The target was a sulfur transfer protein involved in thiamine biosynthesis, from Methanolobus.

Target sequence: MNVILPNGDIQELAMGPLTVVELLQHLGISLGEVLVSKNKCIIPEDSILENGDNVRIMQVIFGG

Starting antibody Fv, with VH and VL each numbered sequentially: VH: EVKLEESGAELVRPGASVTLSCAASGYTFTDYPMHWVKQPPVGGLEWIGTLNPEYGLAAYNQNFKGRATLTADKSSSTAYMELRSLTSEDSAVYYCTRSDYDYETGRAIIGEPYWGQGTSVTVSS VL: DIQMTQSPSSLSASLGGKVTITCQSSQDISTELGWYQHKPGKGPRLLIHYASKLQPDIPSRFSGSGSGRDYSFSISNLEPEDTATYYCLQDYSILFTFGAGTKLELK

Modelled complex:
Amino acid sequence: MNVILPNGDIQELAMGPLTVVELLQHLGISLGEVLVSKNKCIIPEDSILENGDNVRIMQVIFGG
Amino acid sequence: EVKLEESGAELVRPGASVTLSCAASGYTFTDYPMHWVKQPPVGGLEWIGTLNPEYGLAAYNQNFKGRATLTADKSSSTAYMELRSLTSEDSAVYYCTRSDYDYETGRAIIGEPYWGQGTSVTVSS
Amino acid sequence: DIQMTQSPSSLSASLGGKVTITCQSSQDISTELGWYQHKPGKGPRLLIHYASKLQPDIPSRFSGSGSGRDYSFSISNLEPEDTATYYCLQDYSILFTFGAGTKLELK
Repeated sequence: MNVILPNGDIQELAMGPLTVVELLQHLGISLGEVLVSKNKCIIPEDSILENGDNVRIMQVIFGG
Repeated sequence: EVKLEESGAELVRPGASVTLSCAASGYTFTDYPMHWVKQPPVGGLEWIGTLNPEYGLAAYNQNFKGRATLTADKSSSTAYMELRSLTSEDSAVYYCTRSDYDYETGRAIIGEPYWGQGTSVTVSS
Repeated sequence: DIQMTQSPSSLSASLGGKVTITCQSSQDISTELGWYQHKPGKGPRLLIHYASKLQPDIPSRFSGSGSGRDYSFSISNLEPEDTATYYCLQDYSILFTFGAGTKLELK
């Protein structure tokens, strides 16, 4: 799968199937600090990610 | 063929709520995000929010947070937008639109043919 | 929300001429931006994807460029059918945002 990190860096990971929680744990990213999308669609923490998915992890920042 | 059929025109009073519907056909409803867009009579298009219809998850642009609620009914392949506390500034045409995803570029694709016909909402005293 | 500042708000131009429209984002959006044509009674039409990629069946007189926060869109050899409102749209965030739009009128 291709993973875009909050800083914009791209990692190609041969991982899956796994949950969003498991991916974030692997990357050392706190669950409550991010939103995750699969193929430009928001997904919950217990969603299954598969090899070949395009994943973006976005920092949750409040304010305008 | 992909088809998004929106509900009919609404005439409502200030302070009321309205619920608009968008019935989808010609594709697997839960496989694609559904979006809502406002077109005021003067001014430009405004993005309201996005919905993942499989999980019922929604996110809203700041101008609509707290006033709009996006939901879906999977059994009827229908998306809904409730808009509350209406004022005359909410008088607009409201569109539903489904995005596609370009796997080569990683980009969302919006617009024709994935765009509903629009629902006119008029808020008047 | 990522803000998109689009300029100008309106343009008048002559047939056969050229116009340029700009959008500036409030943060780096890494070319995750499309340009759309919107005519009354229709949904928006995607012209340019990924800041500079023409969609199939879009004439090469439409063009886009830019990176980071600064993006441009141009129409050359203006035709009567080009009368429309044009928008940039960022899809970097799942909370997409439009620019305010540019009305193009031909004299």

Every structure and binding outcome described here was computed, and none was measured.

The first design made the replacement VH A108→D in CDR-H3, where the alanine rested against target K40. Carrying it, the binder was predicted to be weaker than the starting Fv, which remained the current lead. No reliable bound pose emerged. An acid beside a lysine can look attractive, but K40 already had a salt bridge to VL E32, and burying another charge there may have cost more than it returned.

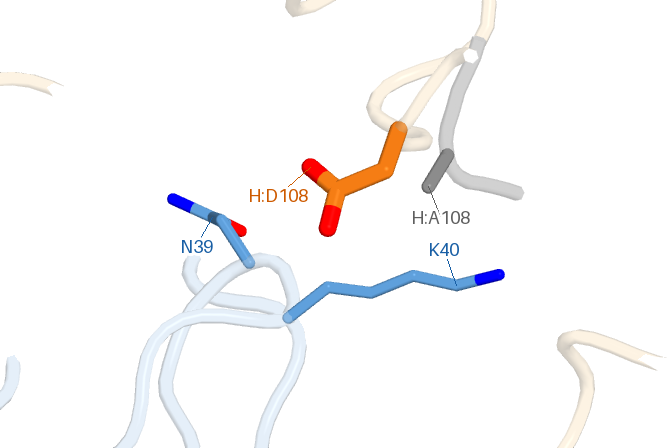
VH A108→D near target N39 and K40, with the old side chain in gray, the new one in orange and target residues in blue. Throughout, dashed lines are the polar contacts of just the one model drawn; the text follows the consensus of the predictions, so the two can differ.

Next came VL F96→W, at a CDR-L3 position with no consistent target contact. Predicted binding moved upward, and this design became the current lead. The tryptophan made no consistent contact either, and VH A108 stopped packing against target K40. The contacts did not explain the gain, although a larger ring could have adjusted how the loops sat against each other.

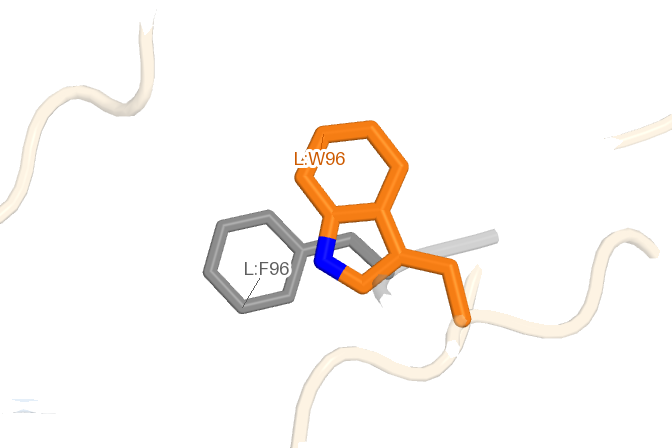
VL F96→W, with no target residue near enough to be drawn.

VH N52→D changed a CDR-H2 asparagine that hydrogen-bonded to the backbone of target I42. When introduced, it severely impaired predicted binding, and the current lead was kept. The variant could not be placed on the target with confidence. Aspartate has nearly the shape of asparagine, but it is charged and its side chain cannot donate a hydrogen bond, so the site probably depended on the neutral amide.

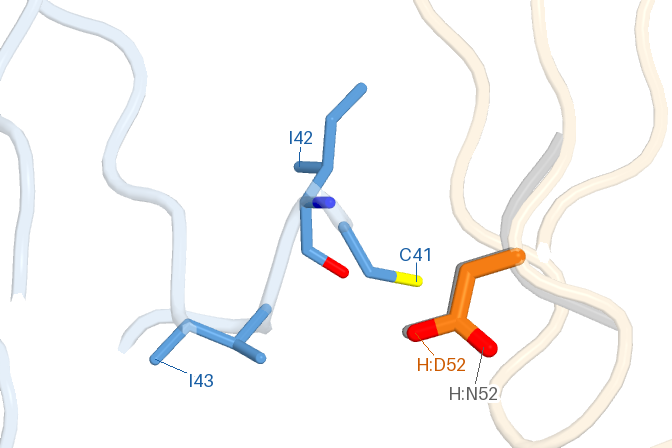
VH N52→D, overlaid on the earlier design's pose, with target C41, I42 and I43.

VL I94→L altered a CDR-L3 residue that lay against target K40, I42 and M58. The variant's expected affinity was similar to that of the current lead, and it was not adopted. Leucine touched the same residues, while VH K65 picked up a contact with target F62. This largely hydrophobic patch seemed to accept either branching pattern in an aliphatic side chain of this size.

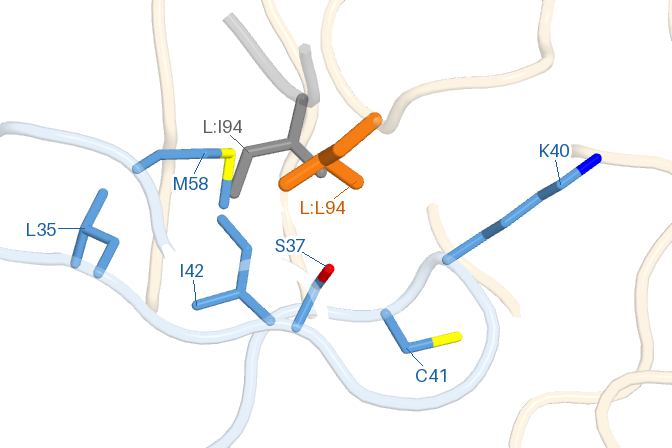
VL I94→L among target L35, S37, K40, C41, I42 and M58.

The next design paired VH R107→K with VH P113→E, both in CDR-H3 and neither in regular contact with the target. The prediction was an improvement over the current lead, and both were carried forward. The new residues formed no lasting contacts either. A change in loop flexibility or overall charge might have helped, but the contacts offered no explanation, and neither replacement could be credited alone.

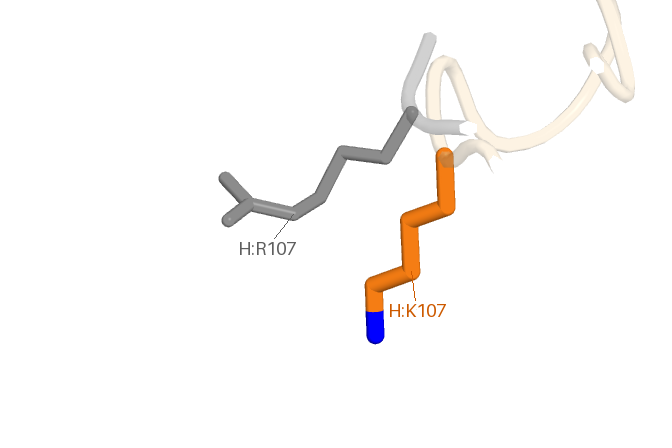
VH R107→K, with the old binder overlaid on the new pose and no target residue close enough to show.

VH Y55→N and VH Y101→R were tried together. The first tyrosine, in CDR-H2, packed against target P44, and the second, in CDR-H3, against target K40. With this pair, the binder was expected to be far weaker than the current lead, which stayed in place. No dependable pose was found. Asparagine would offer the proline much less surface, and arginine would put a positive charge beside the lysine. Either or both could have been responsible.

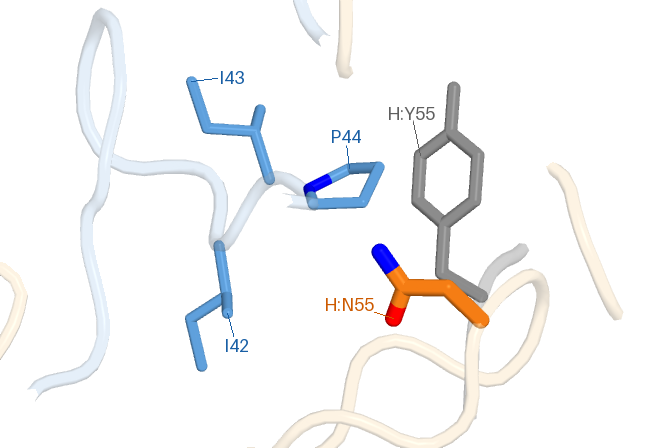
VH Y55→N beside target I42, I43 and P44.

Another design combined VH L57→I and VH A58→I in CDR-H2. The leucine covered target I42, I43 and P44, while the alanine only grazed target L35 and I42. Modelled binding went down, and the pair was dropped. VH I57 kept the leucine's partners, and VH I58 brushed only I42, so its added bulk brought no real packing. Adjacent β-branched residues may have strained the loop, though their effects were not separated.

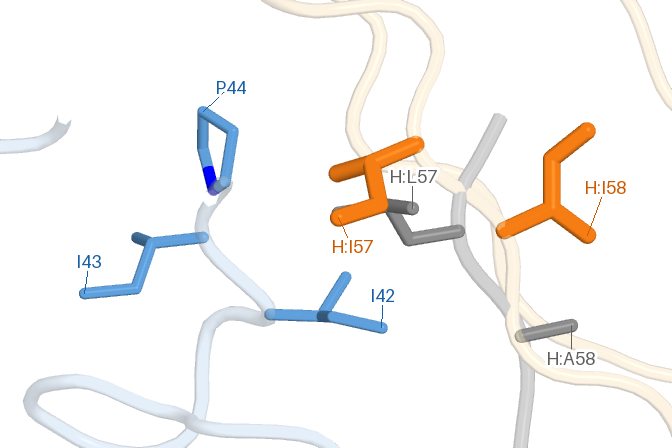
VH L57→I and VH A58→I, with target I42, I43 and P44.

VH N52→D was then tried in the lead that now included VH K107 and E113, where the asparagine still bonded to the target I42 backbone. The replacement sharply reduced predicted binding and was discarded. Again there was no trustworthy pose, suggesting that the CDR-H3 changes had not eased the need for the amide.

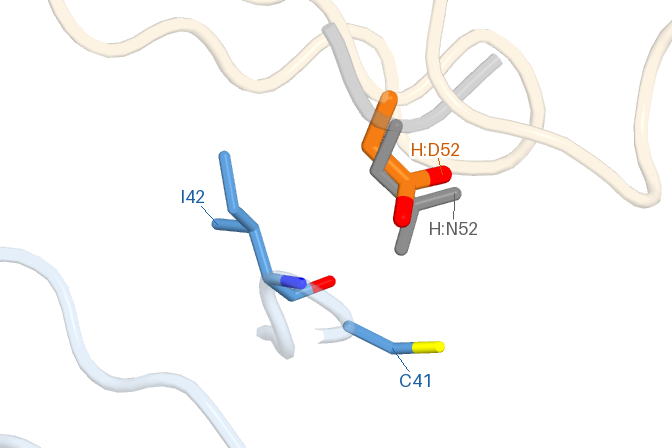
VH N52→D next to target C41 and I42.

VH N52→L was combined with VL I94→Q. The asparagine held the backbone of target I42, and the isoleucine packed against target S37, K40, I42 and M58. This variant's computed affinity was much lower than that of the current lead, which was retained. Its position on the target was unresolved. Leucine could not make the side-chain hydrogen bond, and glutamine brought a polar group to a mostly nonpolar patch. Both were plausible causes, and the design did not distinguish them.

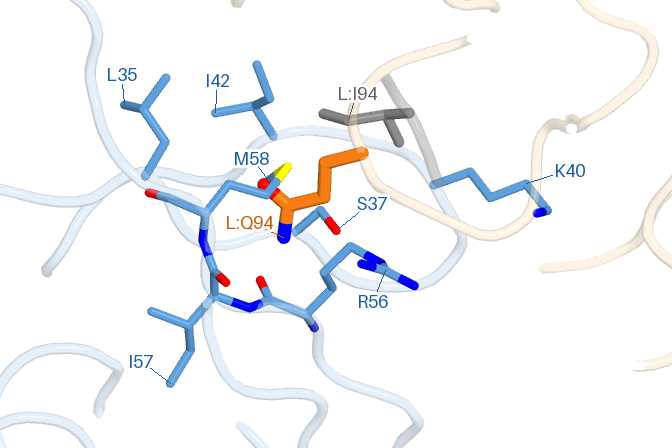
VL I94→Q, superimposed on the earlier design's pose, with target L35, S37, K40, I42, R56, I57 and M58.

VH Y103→K and VH E104→D changed neighboring CDR-H3 residues. The tyrosine made a backbone hydrogen bond to target N39 and leaned on target C41, whereas the glutamate had no persistent contact. Predicted affinity improved, and this design became the current lead. VH K103 kept the bond to N39 but gave up the C41 packing, and VH D104 added a backbone hydrogen bond to N39. The pair may have let the loop settle more closely around N39, a benefit that could not be assigned to either replacement.

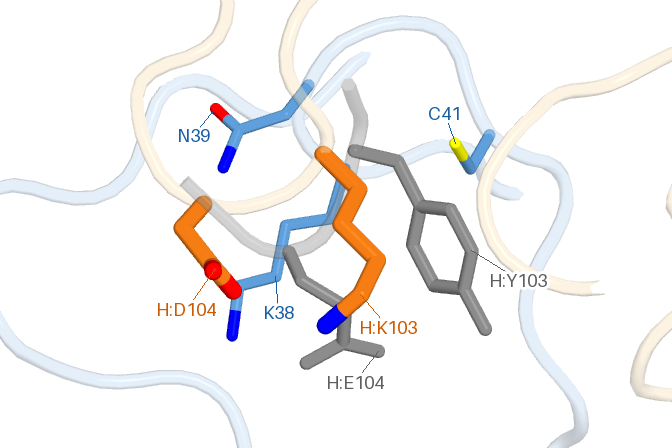
VH Y103→K and VH E104→D near target K38, N39 and C41.

VH Y55→R replaced the CDR-H2 ring that rested on target P44. Carrying the arginine, the binder was predicted to be far weaker, so the current lead stood. The model gave no convincing pose. Aromatic rings stack well against proline, and a flexible, charged chain probably could not substitute, even with target D46 nearby. Losing the ring could also account for the earlier design containing VH Y55→N.

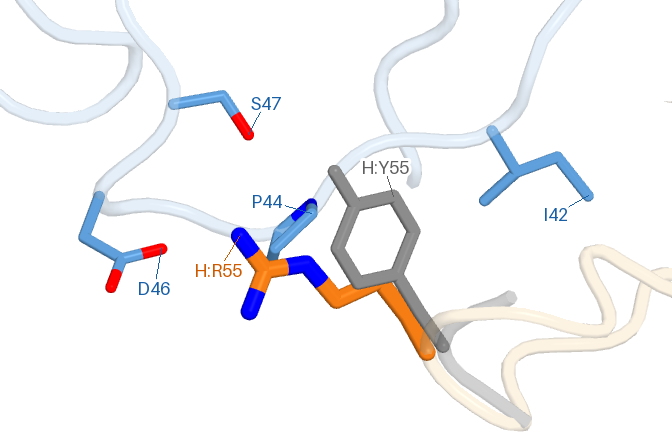
VH Y55→R with target I42, P44, D46 and S47.

VH N52→F and VH L57→F were made together in CDR-H2, replacing the hydrogen-bond partner of the target I42 backbone and the leucine over target I42, I43 and P44. Predicted binding fell steeply, and neither was kept. No bound arrangement was credible. Like aspartate and leucine, phenylalanine at VH 52 lacked a side-chain donor, and the two rings may also have crowded each other.

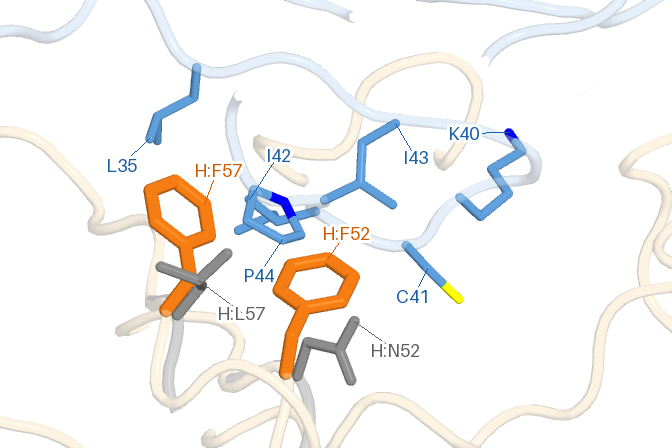
VH N52→F and VH L57→F, laid over the earlier design's pose, with target L35, K40, C41, I42, I43 and P44.

VL I94→L was revisited in the lead containing VH K103 and D104, with the isoleucine touching target S37, K40, I42 and M58. It had essentially no effect on predicted binding, and the isoleucine stayed. Leucine reproduced the same contacts, supporting the view that size and hydrophobicity mattered more here than exact shape.

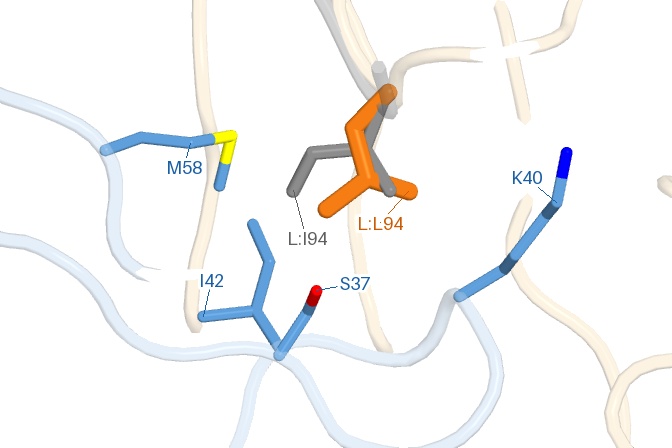
VL I94→L against target S37, K40, I42 and M58.

VH L57→F was next paired with VH T105→R. The leucine lay across target I42, I43 and P44, and the CDR-H3 threonine only skimmed target N39. The variant's expected affinity was lower than that of the current lead, and it was set aside. Phenylalanine kept the leucine's partners, arginine remained marginal at N39, and VH N52 gained packing against I42. These contacts did not account for the decline. The pose survived with VH F57, however, hinting that VH N52→F had been the more disruptive half of the double phenylalanine design.

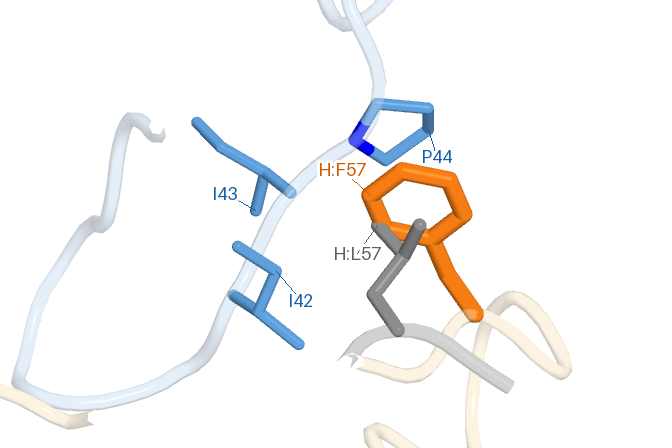
VH L57→F over target I42, I43 and P44.

VL Y92→S changed a CDR-L3 tyrosine that packed against target I4 and R56 and made backbone hydrogen bonds to target K40 and R56. The prediction showed a gain over the current lead, and the serine was adopted. The ring's packing disappeared, but the backbone bonds remained, the serine formed a further hydrogen bond to R56, and VL S93 now packed against that arginine. A small hydroxyl side chain probably let R56 come closer to the loop while giving it a polar partner.

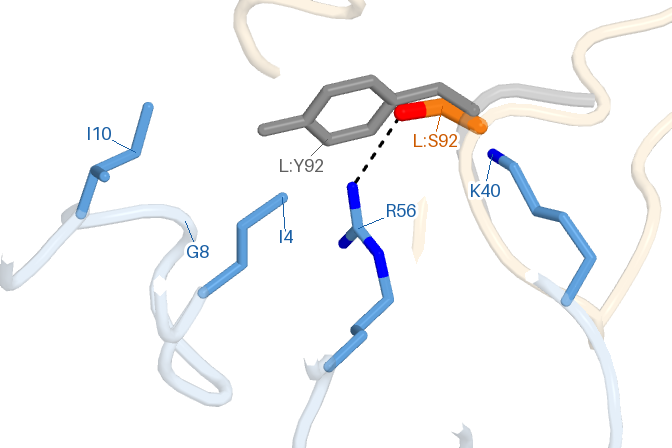
VL Y92→S with target I4, G8, I10, K40 and R56.

VH N52→D was tested in the lead carrying VL S92, where the asparagine's bond to the target I42 backbone persisted. With the aspartate, the binder was once more predicted to be far weaker, and the current lead was unchanged. It again lacked a well-defined pose, so the gains elsewhere apparently could not compensate for losing the amide.

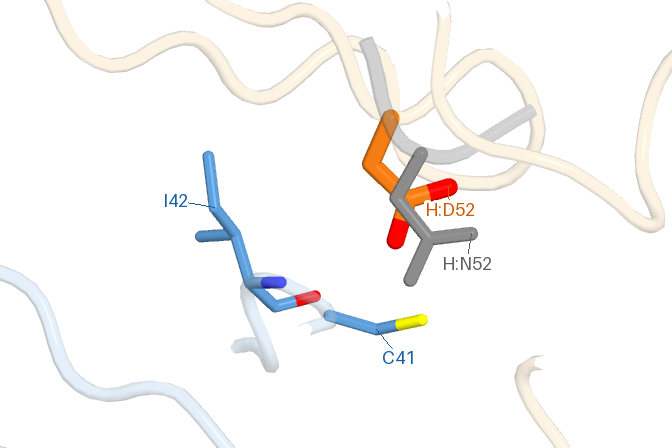
VH N52→D alongside target C41 and I42.

The best design overall carried VH Y103→K, E104→D, R107→K and P113→E, together with VL Y92→S and F96→W. It was predicted to bind far better than the starting Fv, with moderate confidence in the modelled interface.

Its sequence was: VH: EVKLEESGAELVRPGASVTLSCAASGYTFTDYPMHWVKQPPVGGLEWIGTLNPEYGLAAYNQNFKGRATLTADKSSSTAYMELRSLTSEDSAVYYCTRSDYDKDTGKAIIGEEYWGQGTSVTVSS VL: DIQMTQSPSSLSASLGGKVTITCQSSQDISTELGWYQHKPGKGPRLLIHYASKLQPDIPSRFSGSGSGRDYSFSISNLEPEDTATYYCLQDSSILWTFGAGTKLELK

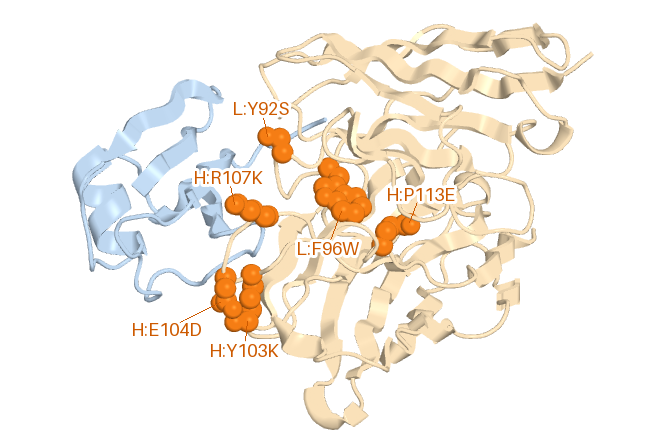
The whole final complex, with the target in pale blue, the binder in pale orange and side chains that differ from the start as orange spheres.

The predictions favored a binder built around the target loop from N39 to P44, with support from target R56 and M58. The clearest preferences lay in CDR-H2: a neutral amide at VH 52 for the I42 backbone and an aromatic ring at VH 55 for P44. Leucine at VH 57 covered I42 through P44, and neither paired design that replaced it did as well. Target C41 rested against VH P33, which was never varied. Target K40 was held by VH Y101, a salt bridge from VL E32 and backbone hydrogen bonds involving VL D91 and S92.

Elsewhere, the models favored a medium-sized aliphatic residue, isoleucine or leucine, at VL 94 against target I42 and M58, and a small polar residue at VL 92 for target R56. The VH K103 and D104 pair suited target N39 through backbone hydrogen bonds. VL W96 and the VH K107 and E113 pair were also favored, for reasons the contacts did not reveal. The predictions argued most strongly against replacing VH N52 or Y55, and also against an acid at VH 108. Polar or charged replacements at VL 94 and VH 101, and added bulk at VH 57, 58 and 105, deserved caution, although they were seen only in combinations.